# Side-chain recognition between a minibinder and a DUF4258 domain-containing protein

Target, a bacterial DUF4258 domain-containing protein: MQYFFSEHVFRRMAERSFSPNTIKEVIQNGKTIKEYPDDTPYPSRLILGYDGNRPIHVVSAYDQDDDMEYIITVYEPDTQLWTSDFTKRRN

Starting binder, 87 residues: QKKPDFSPNVIILNALLKLSDETAEKTISKIKEKYPDEEWSKIPPKKLIEIILKELADSKENRKQFISNLKNLAEKHGVKSLFKLLQ

In silico complex, binder last:
């Protein structure tokens, strides 16, 4: 498994102290909560994981030919926009 | 199926991230101090390489590995402009 970080994610690391290892652990061990199979050039997914008690969402696109995760964005989900388990958008 | 086109700066920063997580995080912190987040895409690639190499000045091994990572990623993703900078 290879990882490639977008410029947006580098900015998030600098602003919010998301470490590269935390992001990789979410991709490896997190729960896929939404899939975007029509995304180009590669299908992508939204993954939920945790750094301690801190919920983390990662959006990653997967290139199956090169076995590479392209990490598009990372953020801490807003409790006003997400259910308390962070798996669904609120109505 | 074609890979995305990546800017030189994305390649450079990913070359940094292939070092240890500790080394990469320290270097990113120093870049943040000198360049606000909104200016990262505007840093000239040659200048970004120089900033990273300066922060790696304490380790010849890290500098060599960073340059190797950069050459490999530039070749893999077809970013020809980076080959000229690495002469």
């Amino acid at each position: 498994m290879q990882y490639f970080f977008s410029e947006h994610v580098f900015r998030r690391m600098a602003e919010r102290s998301f470490s590269p290892n935390t992001i990789k652990e979410v991709i490896q061990n997190g729960k896929t909560i939404k899939e975007y199979p029509d995304d180009t050039p590669y299908p992508s997914r939204l993954i939920l994981g945790y750094d301690g008690n801190r919920p983390i969402h990662v959006v990653s696109a997967y290139d199956q030919d090169d076995d590479m995760e392209y990490i598009i964005t990372v953020y801490e989900p807003d409790t006003q926009l997400w259910t308390s388990d962070f798996t669904k958008r609120r109505n | 199926q074609k890979k995305p086109d990546f800017s030189p700066n994305v390649i450079i920063l990913n070359a940094l991230l292939k070092l240890s997580d500790e080394t990469a995080e320290k270097t990113i912190s120093k870049i943040k101090e000198k360049y606000p987040d909104e200016e990262w895409s505007k840093i000239p690639p040659k200048k970004l390489i120089e900033i990273i190499l300066k922060e790696l000045a304490d380790s010849k091994e890290n500098r060599k590995q960073f340059i190797s990572n950069l050459k490999n990623l530039a070749e893999k993703h077809g970013v020809k402009s980076l080959f000229k900078l690495l002469q």

The site spans strand and helix. The target's strands present Phe4, Phe5 and Tyr70, its helical stretch from Glu7 to Glu15 mixes charged and nonpolar side chains, and another helix supplies Pro20, Asn21 and Lys24. The binder meets these mainly with its N-terminal loop and first three helices.

All structures and outcomes here are model predictions, untested by experiment. Each variant is made from the baseline, the best design so far, and compared with it.

## 1. K2F

K2F scores above the starting design. In the binder's N-terminal loop, Lys2 only grazes target Pro41 and Tyr42, whereas phenylalanine lies against target Ala61, Tyr70 and Ile72. Covering this nonpolar strand surface probably accounts for the gain, which comes although binder His77 loses contact with target Phe4. Phe2 enters the baseline.

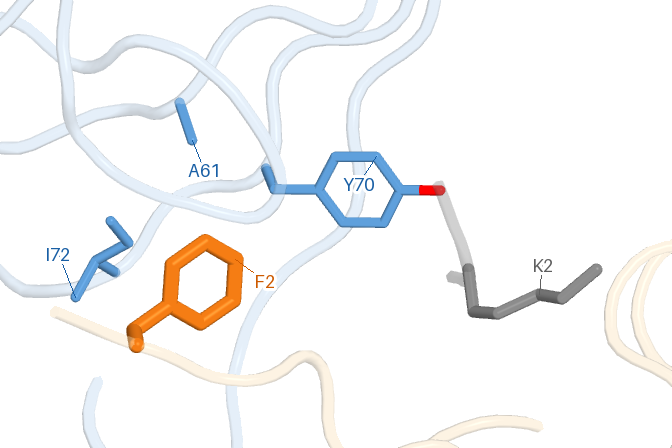
K2F beside target Ala61, Tyr70 and Ile72, with the old binder laid onto the new pose, the old side chain gray, the new one orange and target residues blue. Dashes in these pictures mark polar contacts in a single prediction; the text goes by what most predictions agree on, which may be fewer bonds.

## 2. Q1V/L13K/D21S

The Q1V/L13K/D21S variant is a poorer predicted binder and is set aside. At the binder's tip, Val1 loosens the contact with target Asp39. Lys13 in helix 1 stays against target Phe10 and adds a salt bridge to Glu7. In helix 2, Ser21 hydrogen-bonds to target Asn21 but lacks the aspartate's salt bridge to Lys24. The decline cannot be assigned to any one substitution.

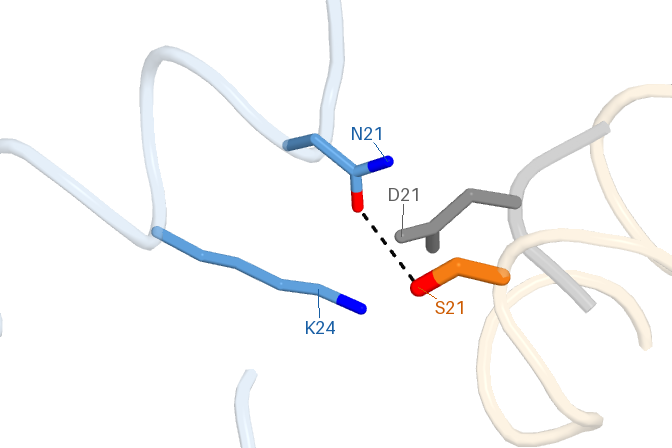
D21S with target Asn21 and Lys24.

## 3. N14M

With N14M, the design is far less likely to bind, by the model. Binder Asn14, in helix 1, nestles among target Phe4, Phe5 and Phe10 and hydrogen-bonds to the Phe5 backbone. Methionine might seem suited to these aromatic neighbors, yet the variant has no reliably modelled binding position. The amide's bond to the strand may be what locates the helix, and Asn14 stays.

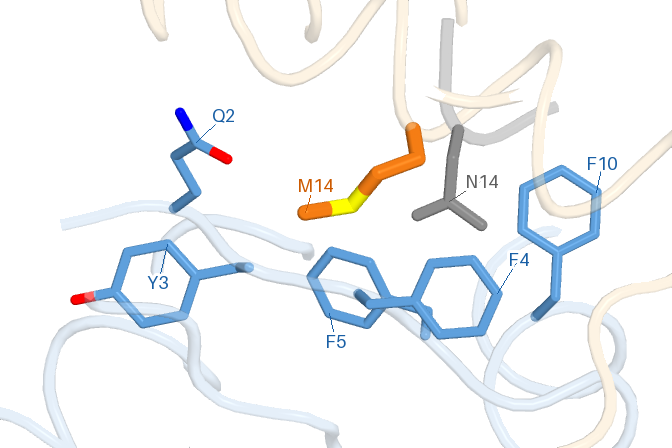
N14M among target Gln2, Tyr3, Phe4, Phe5 and Phe10.

## 4. N14K

N14K scores far below the baseline and is dropped. The model cannot place this binder with confidence, so the lysine's contacts are unknown. It plausibly forfeits the bond to the target's Phe5 backbone while bringing a long, charged side chain among aromatic rings.

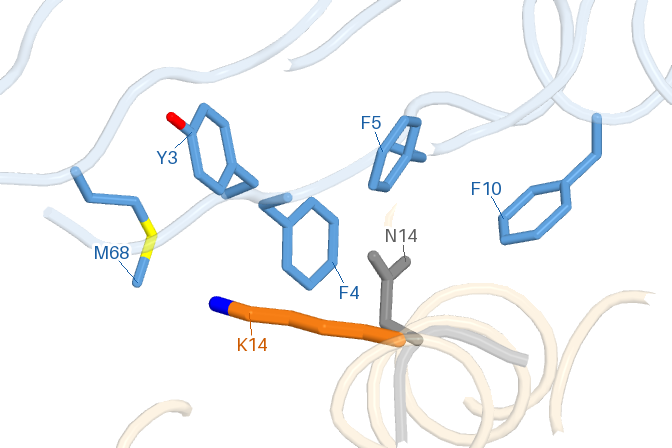
N14K laid onto the earlier design's pose, with target Tyr3, Phe4, Phe5, Phe10 and Met68.

## 5. F2W/D37S/H77L

F2W/D37S/H77L comes out about level with the baseline, which is retained. Binder Trp2 covers the same target residues as phenylalanine: Ala61, Tyr70 and Ile72. Ser37 in helix 3 reaches target Arg11, where aspartate has no steady partner, and Leu77 in helix 5 firms up a marginal contact with target Phe4. A salt bridge between binder Lys76 and target Asp66 disappears. These effects may each be small, or they may cancel.

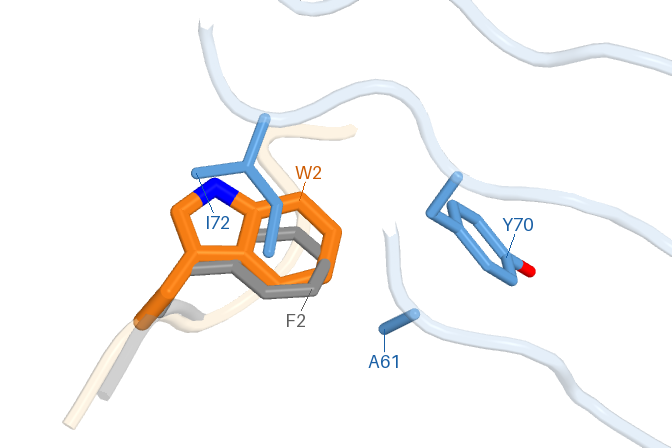
F2W against target Ala61, Tyr70 and Ile72.

## 6. D21L

D21L is expected to hurt binding. Binder Asp21 touches target Asn21 and pairs with the charge of Lys24. Leucine contacts both, and target Pro20 as well, but its side chain can form neither a salt bridge nor a hydrogen bond. This polar patch seems to favor a matching polar partner over extra nonpolar contact. Asp21 is kept.

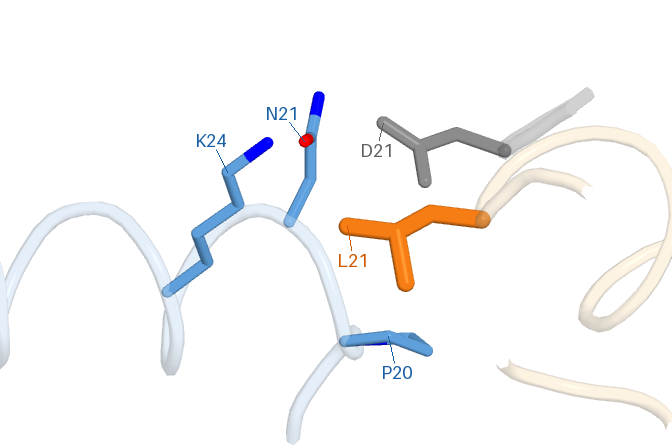
D21L with target Pro20, Asn21 and Lys24.

## 7. N14T

N14T makes a much poorer predicted binder, and the baseline stands. No dependable model of the complex emerges. Threonine can hydrogen-bond, but it is shorter than asparagine and branches near the main chain, so its hydroxyl may not reach the target's Phe5 backbone. Polarity alone appears insufficient here.

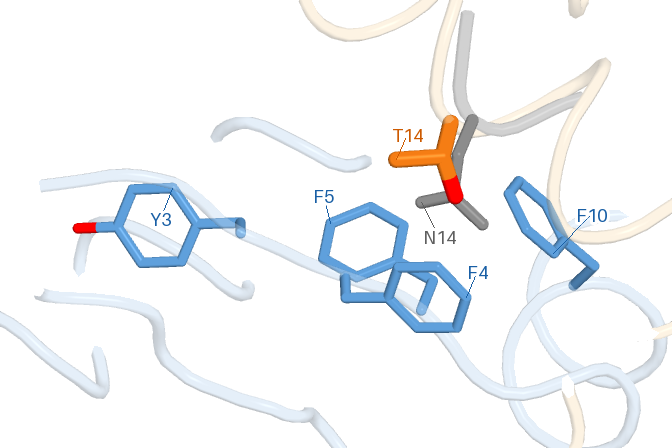
N14T near target Tyr3, Phe4, Phe5 and Phe10.

## 8. L13R

By the model, L13R is less likely to bind. Arginine keeps the leucine's contact with target Phe10 and adds a salt bridge to Glu7. Along the same binder helix, however, Asn14 loses target Phe10 and Leu17 loses target Pro20. The new charge pair may not repay the disturbed packing, a reading also compatible with the Lys13 variant. Leu13 remains.

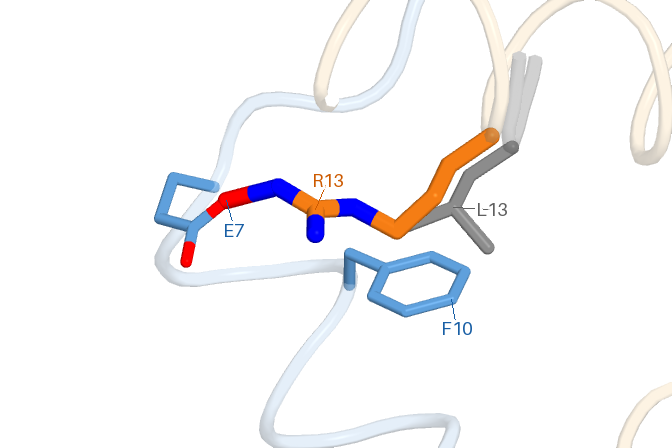
L13R with target Glu7 and Phe10.

## 9. K32L

K32L yields a better predicted binder. In binder helix 2, Lys32 rests on target Ala14 alone, while leucine spans Met13 and Ala14, a nonpolar patch that probably suits it. Polar contacts gained elsewhere may contribute: binder Glu25 hydrogen-bonds to target Asn21, and binder Glu38 pairs with target Arg11. Leu32 is carried forward.

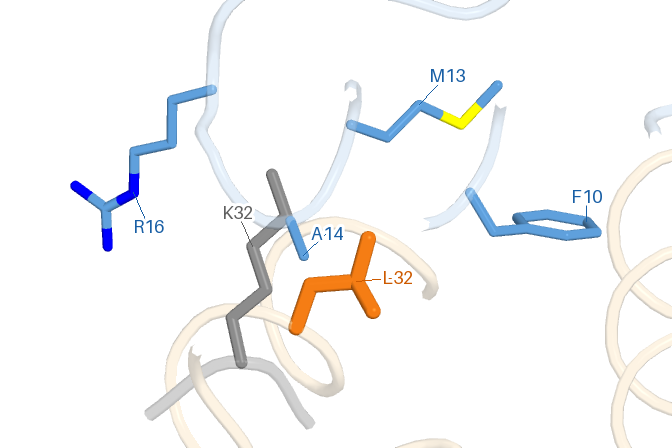
K32L beside target Phe10, Met13, Ala14 and Arg16.

## 10. D37V

D37V scores below the baseline and is not adopted. Asp37 in binder helix 3 only brushes target Ala14, whereas valine settles against Arg11 and Ala14. Meanwhile, binder Val10 parts from target Glu7, and binder Glu25 loses its hydrogen bond and packing with target Asn21. These distant losses may outweigh the local gain.

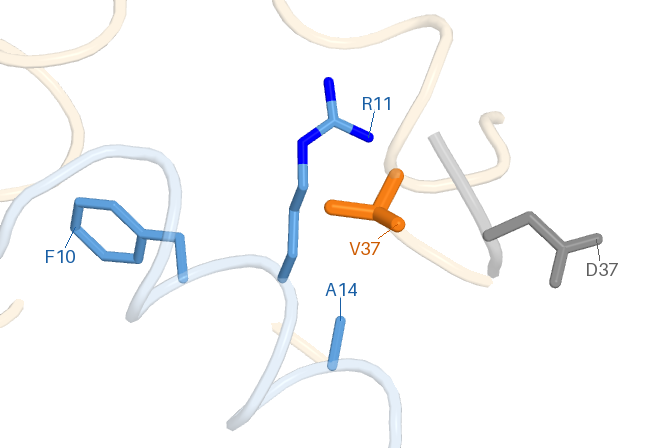
D37V with target Phe10, Arg11 and Ala14.

## 11. N14Y/L17Y/E25A

Together, N14Y/L17Y/E25A are expected to hurt greatly, and none is kept. They replace binder Asn14 with its backbone bond, Leu17 on target Phe5, Phe10 and Pro20, and Glu25 on target Pro20 and Asn21. The resulting complex is too uncertain for contacts to be read. Given the single substitutions at position 14, losing the asparagine could suffice, so the other two cannot be judged.

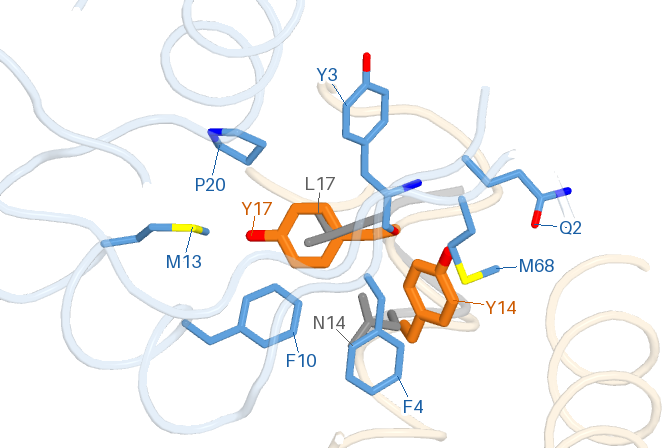
N14Y and L17Y with target Gln2, Tyr3, Phe4, Phe10, Met13, Pro20 and Met68.

## 12. F2K/L32S/K34N

F2K/L32S/K34N is a poorer predicted binder, leaving the baseline unchanged. Binder Lys2 gives up the target's Ala61, Tyr70 and Ile72, while Ser32 loses target Met13 and hardly reaches Ala14. Position 34 in helix 2 has no steady target contact with either side chain. Removing two previously helpful nonpolar residues is the likely cause, though their shares are not separable.

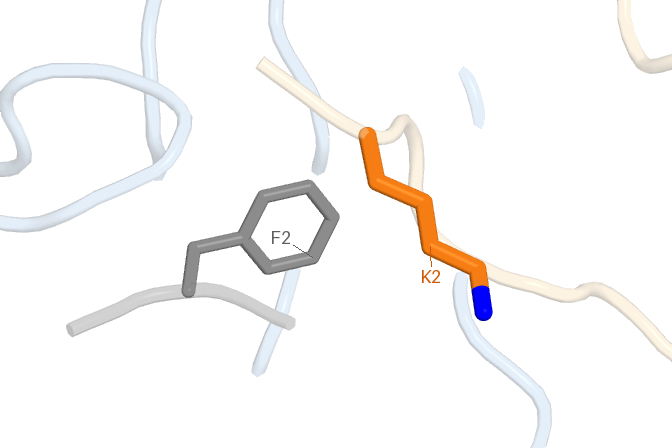
F2K, with the old binder laid onto the new pose and no target residue near enough to draw.

## 13. E25M

E25M is more likely to bind, by the model, and becomes the baseline. Glu25 in binder helix 2 touches target Pro20 and hydrogen-bonds to Asn21. Methionine gives up that bond and extends along the target's Ser17, Phe18 and Ser19 loop while keeping Pro20. Its flexible, nonpolar chain seems to gain more by fitting the loop than the hydrogen bond is worth.

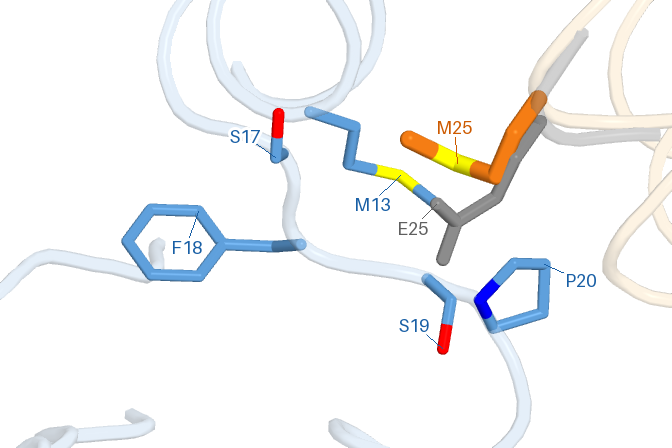
E25M with target Met13, Ser17, Phe18, Ser19 and Pro20, the old binder laid onto the new pose.

## 14. I28L/L32K/D37V

The combination I28L/L32K/D37V scores far below the baseline and is discarded. In binder helix 2, Ile28 lies on target Met13 and Ala14, but leucine shifts to Phe10. Lys32 keeps only target Ala14, where Leu32 also reaches Arg11 and Glu15, and Val37 closes on target Arg11. Binder Val10 and Leu17 lose contacts too. A change of shape at position 28 may unsettle the interface, but it is not tested alone.

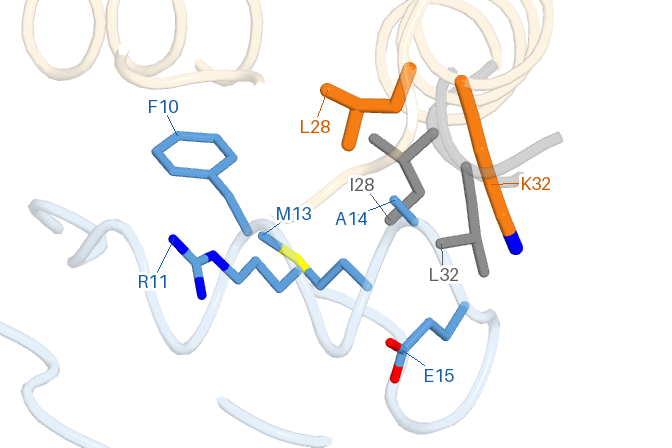
L32K and I28L with target Phe10, Arg11, Met13, Ala14 and Glu15.

## 15. L17A/L32K/D37V

L17A/L32K/D37V scores above the baseline, and all three substitutions are carried forward. Ala17 in binder helix 1 retains target Phe5, Phe10 and Pro20 but releases Met13, which binder Met25 now reaches. Binder Asn14 also regains target Phe10. Lys32 again withdraws to target Ala14, while Val37 takes over the target's Arg11 and Glu15.

Since D37V alone is unfavorable and L32K undoes an earlier gain, the smaller residue at 17 may let the helices seat differently. No variant isolates L17A, so the credit belongs to the combination.

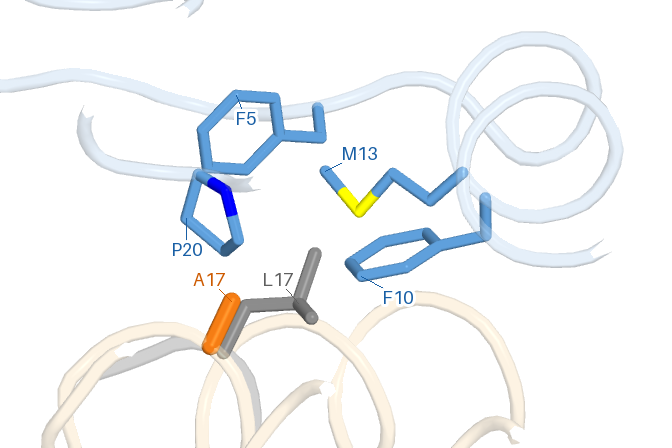
L17A among target Phe5, Phe10, Met13 and Pro20.

## 16. E38L

E38L leaves predicted binding essentially unchanged. Glutamate and leucine alike only skim target Arg11 from binder helix 3, which suggests that the position is peripheral in this design. The baseline keeps Glu38.

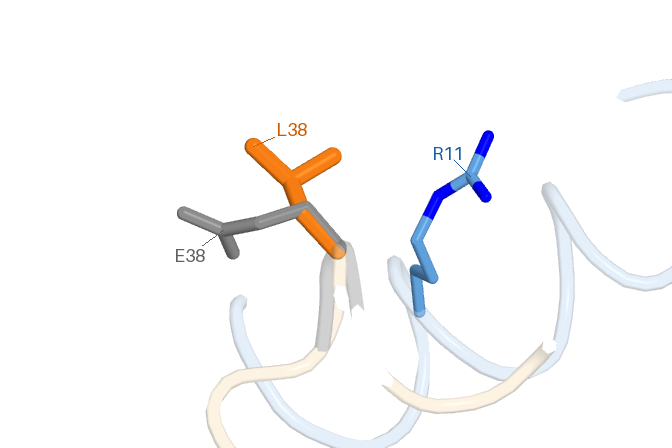
E38L near target Arg11.

## The resulting design

The best design is variant 15, a far better predicted binder than the start, with a confidently modelled interface. It differs from the start by K2F/L17A/E25M/D37V.

Final binder: QFKPDFSPNVIILNALAKLSDETAMKTISKIKEKYPVEEWSKIPPKKLIEIILKELADSKENRKQFISNLKNLAEKHGVKSLFKLLQ

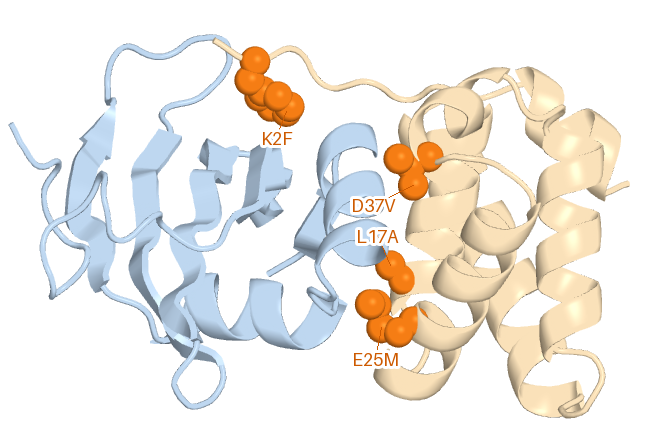
The whole final complex, with the target pale blue, the binder pale orange and side chains that differ from the start as orange spheres.

## What the target asks of a binder

Above all, the predictions favor asparagine at binder position 14, bonded to the target's Phe5 backbone amid aromatic rings. Methionine, lysine and threonine are all strongly disfavored there.

Around it, they favor well-fitted nonpolar side chains: an aromatic ring at position 2 for target Ala61, Tyr70 and Ile72, leucine at 13 for target Phe10, and methionine at 25 for the target's Ser17 to Pro20 stretch. Ile28, on target Met13 and Ala14, is worth keeping, on less direct evidence. Position 21 is best left as aspartate, which pairs with target Lys24 initially and hydrogen-bonds to Ser19 and Asn21 in the final design.

Binder positions 17, 32 and 37 are best chosen together. With Leu17, the model prefers Leu32 and Asp37, yet Ala17, Lys32 and Val37 score higher as a set. The predictions argue against lysine at 2, positive charge at 13 and leucine at 21, and against judging a substitution by its own new contacts without checking what the rest of the interface loses.